# Shaping a minibinder against ribosomal protein bL17

The surface this binder covers spans a helical face, neighbouring strands and a loop, with charged side chains around a patch of methionines. It belongs to the large ribosomal subunit protein bL17 of Legionella pneumophila.

Target sequence: MRHRNSGRSFSRTSSHRKAMFSNMCCSLIEHELIRTTLPKAKDLRRYIEPLITVSKSDSVASRRRAFDILRSKSAVGKLFTDLGPRFAKRPGGYIRIIKCGYRDGDNAPMAIVELMDRPVSSDDTEE

Starting minibinder, 63 residues in three helices: MTEKELEKALKELKEKAKRLGRPGEPDVKMLFDIIELAMSTPSLELAKKIYYEAVELYEEITQ

Predicted complex (target, then binder):
Amino acid sequence: MRHRNSGRSFSRTSSHRKAMFSNMCCSLIEHELIRTTLPKAKDLRRYIEPLITVSKSDSVASRRRAFDILRSKSAVGKLFTDLGPRFAKRPGGYIRIIKCGYRDGDNAPMAIVELMDRPVSSDDTEE
Amino acid sequence: MTEKELEKALKELKEKAKRLGRPGEPDVKMLFDIIELAMSTPSLELAKKIYYEAVELYEEITQ
Repeated sequence: MRHRNSGRSFSRTSSHRKAMFSNMCCSLIEHELIRTTLPKAKDLRRYIEPLITVSKSDSVASRRRAFDILRSKSAVGKLFTDLGPRFAKRPGGYIRIIKCGYRDGDNAPMAIVELMDRPVSSDDTEE
Repeated sequence: MTEKELEKALKELKEKAKRLGRPGEPDVKMLFDIIELAMSTPSLELAKKIYYEAVELYEEITQ
């Protein structure tokens, strides 16, 4: 027997929201491009930009702070070895948000989030 | 799980989410958000992690 309390999902949503933003940061750091809703893309800025700022100063404390958010050693590794140096001279504006239509399931406005100054990759250019 | 198996599983989960017929509800909107993130994540290991979190949320919504 299942009992569903449909009008009372706020604490569930809050918990999943935190996990989702952690995963969004990891995916953005690793692949430098993700697709999400426009509101989430705007909110993602508040998570990813402090991470990149922290990454400019590579220390045990900085890496621990980033890990507390990312929970992924590989993402922390790339953040500090690639993104920190890449954005060292850039004071802000580390991501670009591009509107890209609507999602057919719930008609949500969608966006692509890209890291600025992306290096050459097999998906973007030839090797 | 292979990349092709994961892609199929994500498409099926997205279709299940559409069939809920509750697109304005916050937890259903979150479910779509998580599914889209998994689909846009090329890394198999990270995409699988995100997929399982989407399945967990779907089960919570439908339980």

Every structure and binding outcome here is a computer prediction, not a measurement.

## 1. S40D and L57I

After S40D and L57I, how well does the binder bind? Probably far less well than the starting design.

Originally, Ser40 on binder helix 2 grazes the target's Leu33, Ile34 and Arg35, while Leu57 on helix 3 rests against target Arg12 and His16. The new design cannot be placed reliably. A charge beside hydrophobic residues may be costly, or branched isoleucine may suit the helix poorly. Neither substitution is kept.

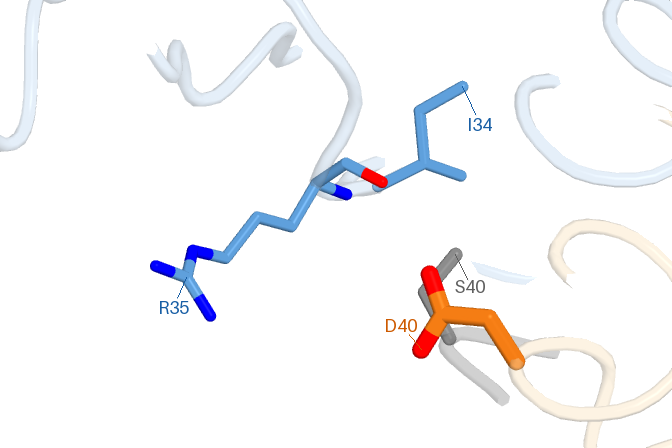
S40D near target Ile34 and Arg35, with the old side chain gray, the new one orange and target residues blue. These views use one predicted model apiece and draw its polar contacts as dashes; only those that persist from model to model count as bonds in the text.

## 2. L46F and T62E

Might L46F with T62E bind more poorly? Yes, poorer binding is expected.

On binder helix 3, Phe46 keeps leucine's contacts with target Cys26 and Ser27 and adds Asn23. Position 62 has no lasting contact either way. Binder Thr41 loses its hydrogen bond to target Ser27, perhaps because the larger ring crowds it, and the starting design stands.

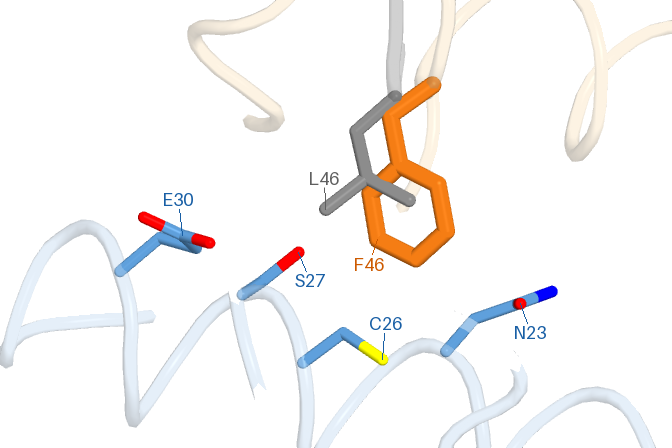
L46F beside target Asn23, Cys26, Ser27 and Glu30.

## 3. M30N and E60Y

Where do M30N and E60Y belong: stronger binder, weaker binder, or no change? Much weaker, by prediction.

Binder Met30 lies against target His16, Arg17 and Met20, while binder Glu60 forms a salt bridge with Arg12 and a hydrogen bond with His16. With both replaced, no dependable arrangement emerges, possibly because packing and a charge pair disappear together. Both substitutions are dropped.

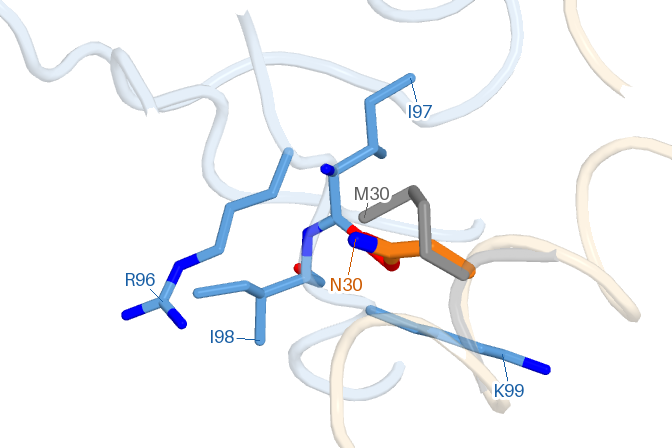
M30N, with the old binder laid onto the new pose, near target Arg96, Ile97, Ile98 and Lys99.

## 4. P23H and I61E

Are P23H and I61E good or bad for binding? Bad, according to the model.

In a binder loop, His23 retains proline's contact with target Asp106 and adds a hydrogen bond to the Gly105 backbone. Position 61 never steadily engages the target. However, binder Asp27 and Leu57 both let go of target Arg12, which may outweigh the new bond. The pair is set aside.

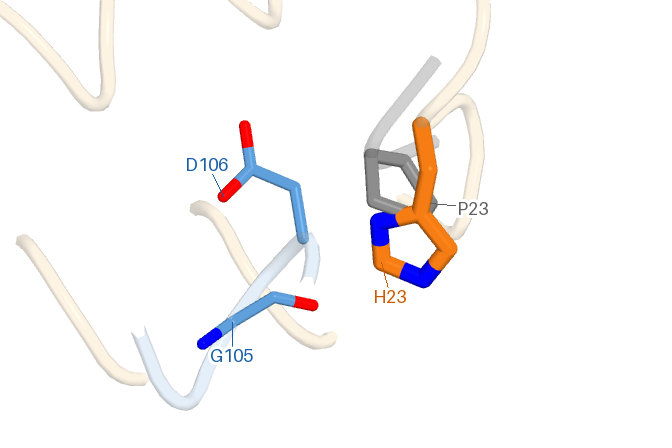
P23H beside target Gly105 and Asp106.

## 5. F32E and D33W

How does binding fare after F32E and D33W? It is probably far weaker.

On binder helix 2, Phe32 covers target Arg103, Gly105 and Asp106, and binder Asp33 pairs with target Lys40 and Arg103. The altered binder finds no convincing placement. Plausibly, glutamate repels target Asp106 while tryptophan puts bulk where a negative charge fits. The starting design remains.

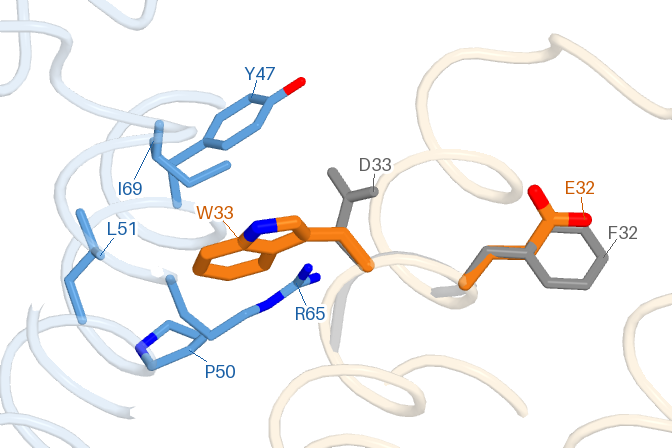
D33W and F32E, with the old binder laid onto the new pose, near target Tyr47, Pro50, Leu51, Arg65 and Ile69.

## 6. S43Q and E53M

Should we expect poorer binding from S43Q with E53M? No; it should be similar.

In a binder loop, Gln43 settles against target Glu30, which serine only brushes. On helix 3, Met53 exchanges glutamate's hydrogen bond to target Asn23 for hydrophobic contact with Ala19 and Met20. The trade seems even and is not adopted.

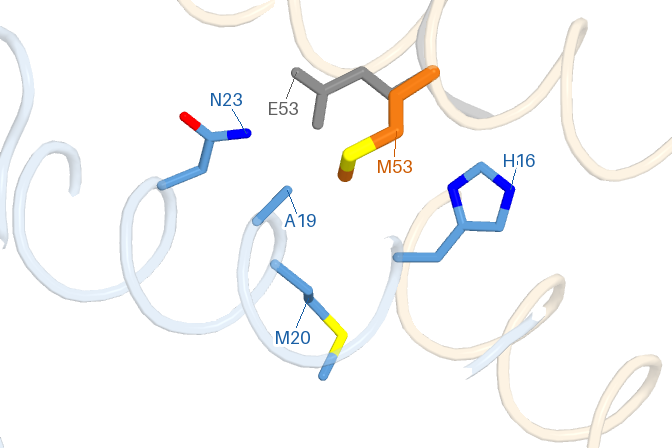
E53M among target His16, Ala19, Met20 and Asn23.

## 7. K14Y and A17V

Stronger, weaker or unchanged: which describes K14Y with A17V? Stronger, the prediction says.

On binder helix 1, Lys14 forms a salt bridge with target Asp104. Tyr14 instead leans on target Arg103 and hydrogen-bonds to Asp104 and the Gly105 backbone, so a ring with a polar tip appears to suit this loop. Position 17 holds no steady contact before or after, though valine could help within the binder. This becomes the best design so far.

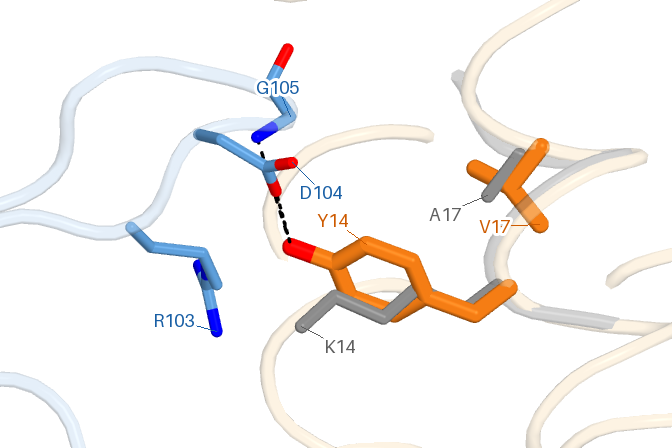
K14Y and A17V, with target Arg103, Asp104 and Gly105.

## 8. L10I and M30E

Do L10I and M30E help or harm binding? Neither, as modelled.

On binder helix 2, Glu30 swaps methionine's packing for salt bridges to target Arg17 and Lys40; position 10 stays out of steady contact. Meanwhile, binder Ile34 leaves target Met20 and binder Leu57 leaves target His16. Lost packing may cancel the electrostatic gain, and the pair is not retained.

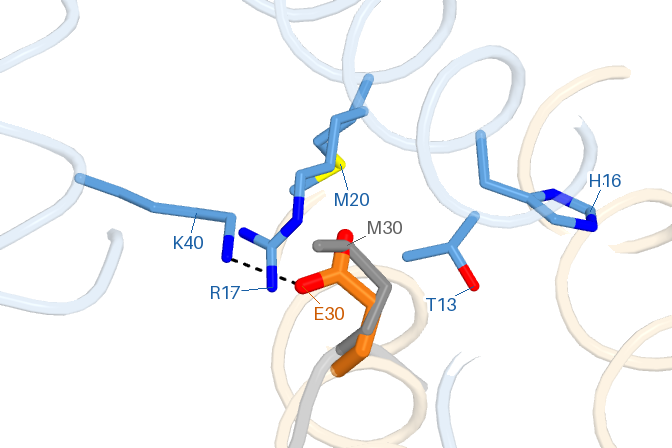
M30E among target Thr13, His16, Arg17, Met20 and Lys40.

## 9. Y14W and S40W

With Y14W and S40W, how well does the design bind? Probably about as well as the best design so far.

Binder Trp14 still meets target Arg103 but lacks tyrosine's hydrogen bonds. Binder Trp40 likewise stays against target Arg35 without serine's bond to its backbone. A new salt bridge from binder Glu36 to target Arg103 may compensate. Neither tryptophan goes forward.

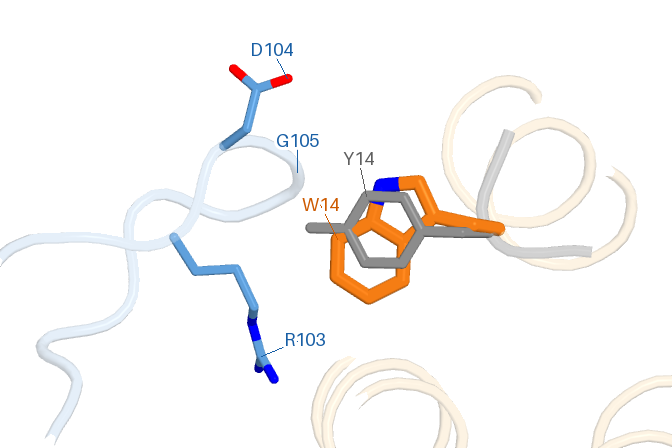
Y14W beside target Arg103, Asp104 and Gly105.

## 10. P23Y and L57Q

Could P23Y with L57Q weaken binding? Yes, slightly poorer binding is expected.

Binder Tyr23 adds target Gly105 to proline's contact with Asp106. Binder Gln57 hydrogen-bonds to target His16 but gives up leucine's packing against Arg12. Binder Tyr14 and Lys18 also lose their bonds to target Asp104, suggesting a disturbed fit at that loop. Both substitutions are discarded.

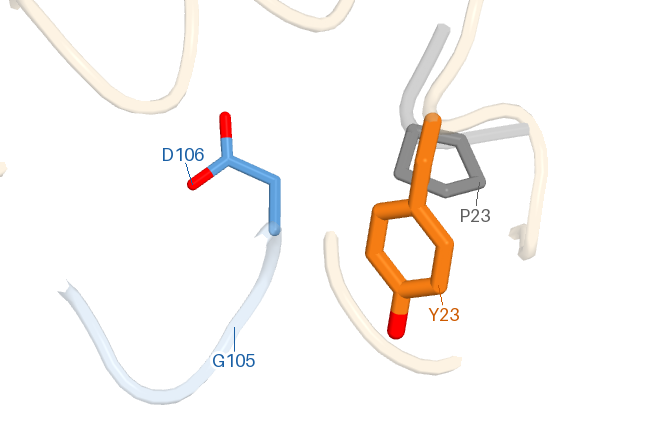
P23Y beside target Gly105 and Asp106.

## 11. P23S and L37S

Which bin takes P23S with L37S: stronger, weaker, or no change? Weaker, by a large predicted margin.

On binder helix 2, Leu37 nestles against target Asn23, Met24 and Ile34, whereas serine scarcely reaches Met24. Binder Ser23 preserves proline's contact with target Asp106, although binder Lys29 loses its salt bridge there. An unfilled hydrophobic patch is a plausible cause, but the two effects cannot be separated. Neither is kept.

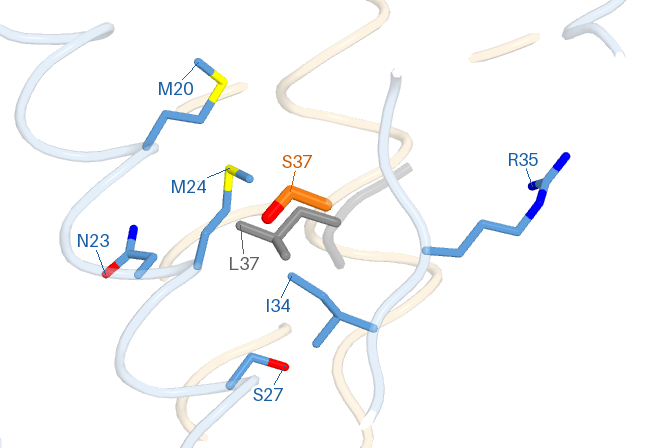
L37S among target Met20, Asn23, Met24, Ser27, Ile34 and Arg35.

## 12. M30E and E53D

Good or bad for binding: M30E with E53D? Good, in the prediction.

Binder Glu30 again bridges to target Arg17 and Lys40, this time also preserving methionine's packing against Arg17. The shorter binder Asp53 loses the hydrogen bond to target Asn23, while binder Glu56 comes to rest on target His16. Since M30E brings no gain alongside L10I, its partner may matter. The pair joins the best design so far.

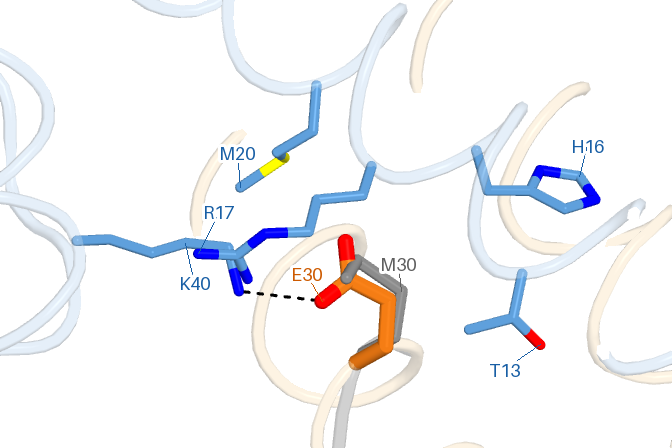
M30E with target Thr13, His16, Arg17, Met20 and Lys40.

## 13. K29Q and D53E

After K29Q and D53E, how well does the binder hold on? Probably less well than before.

Binder Glu53 regains its bond to target Asn23, but neutral Gln29 on helix 2 cannot replace lysine's salt bridge to target Asp106. Binder Lys18 and Glu30 also lose their bridges to target Asp104 and Arg17, respectively. Those charge pairs may be worth more than the restored bond, and the binder keeps Lys29 and Asp53.

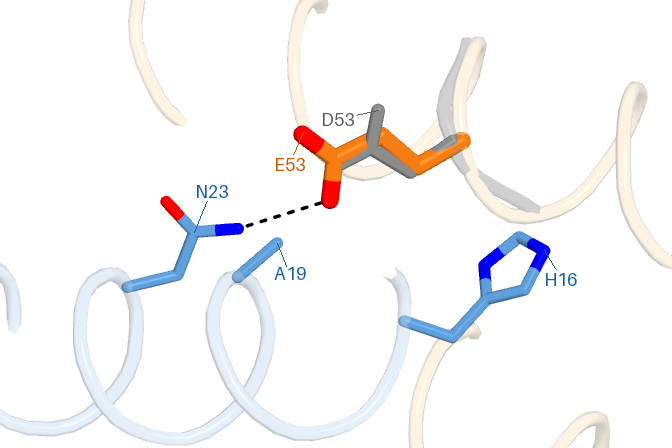
D53E near target His16, Ala19 and Asn23.

## 14. M39K and T62I

Might M39K with T62I be a poorer binder? No; it should bind slightly better.

Neither position, on binder helices 2 and 3 respectively, touches the target consistently before or after. Binder Glu36 gains packing against target Arg35, as does binder Thr41 against target Ser27, but the contacts do not show how the substitutions help. Both are carried forward.

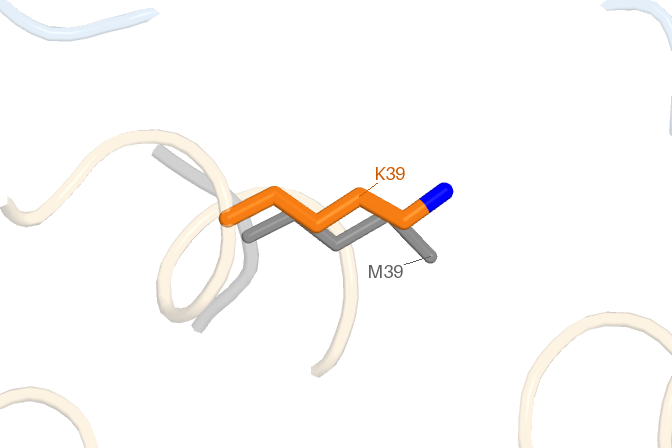
M39K, with no target residue close enough to be drawn.

## 15. E36D and T41N

How would you sort E36D with T41N: stronger, weaker, or unchanged? Weaker, as computed.

On binder helix 2, Asp36 still touches target Met110 but pairs with Arg103 instead of Arg35, perhaps for lack of reach. In the following binder loop, Asn41 keeps threonine's hydrogen bond to target Ser27 without its packing. Both are dropped.

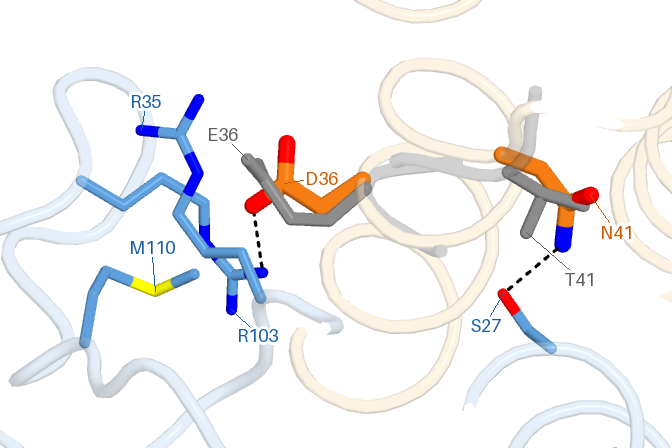
E36D and T41N, with target Ser27, Arg35, Arg103 and Met110.

## What this target wants from a binder

The best overall is design 14, carrying K14Y, A17V, M30E, M39K, E53D and T62I. It is predicted to bind far better than the start, with a confidently modelled interface.

Final sequence: MTEKELEKALKELYEKVKRLGRPGEPDVKELFDIIELAKSTPSLELAKKIYYDAVELYEEIIQ

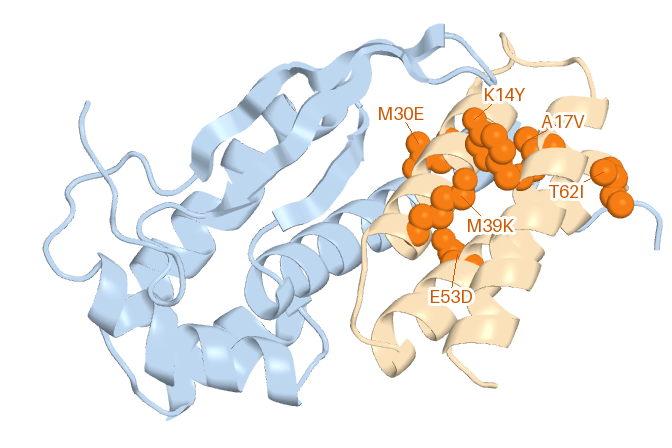
The final complex, with the target pale blue, the binder pale orange and side chains that differ from the start as orange spheres.

The predictions favor a hydrophobic centre surrounded by matched charges. Binder Ile34 and Leu37 cover the target's methionine patch, while acidic binder Glu30, Asp33 and Glu36 face target Arg17, Lys40, Arg103 and Arg35. Along the target's Arg103 to Asp106 stretch, the favored binder residues are aromatic Tyr14 and Phe32, compact Pro23, and basic Lys18 and Lys29. Binder Thr41 and Leu46 fit against target Ser27, short Asp53 bonds to target His16, and binder Leu57 and Glu60 hold target Arg12 and His16.

Because the substitutions come in pairs, advice on any single position is an inference. The predictions most disfavor designs that shrink binder Leu37, replace Phe32 and Asp33, or combine S40D with L57I or M30N with E60Y. They also lean against neutralizing binder Lys29, shortening Glu36, or enlarging Pro23 or Leu46, where a new contact can come with the loss of established ones.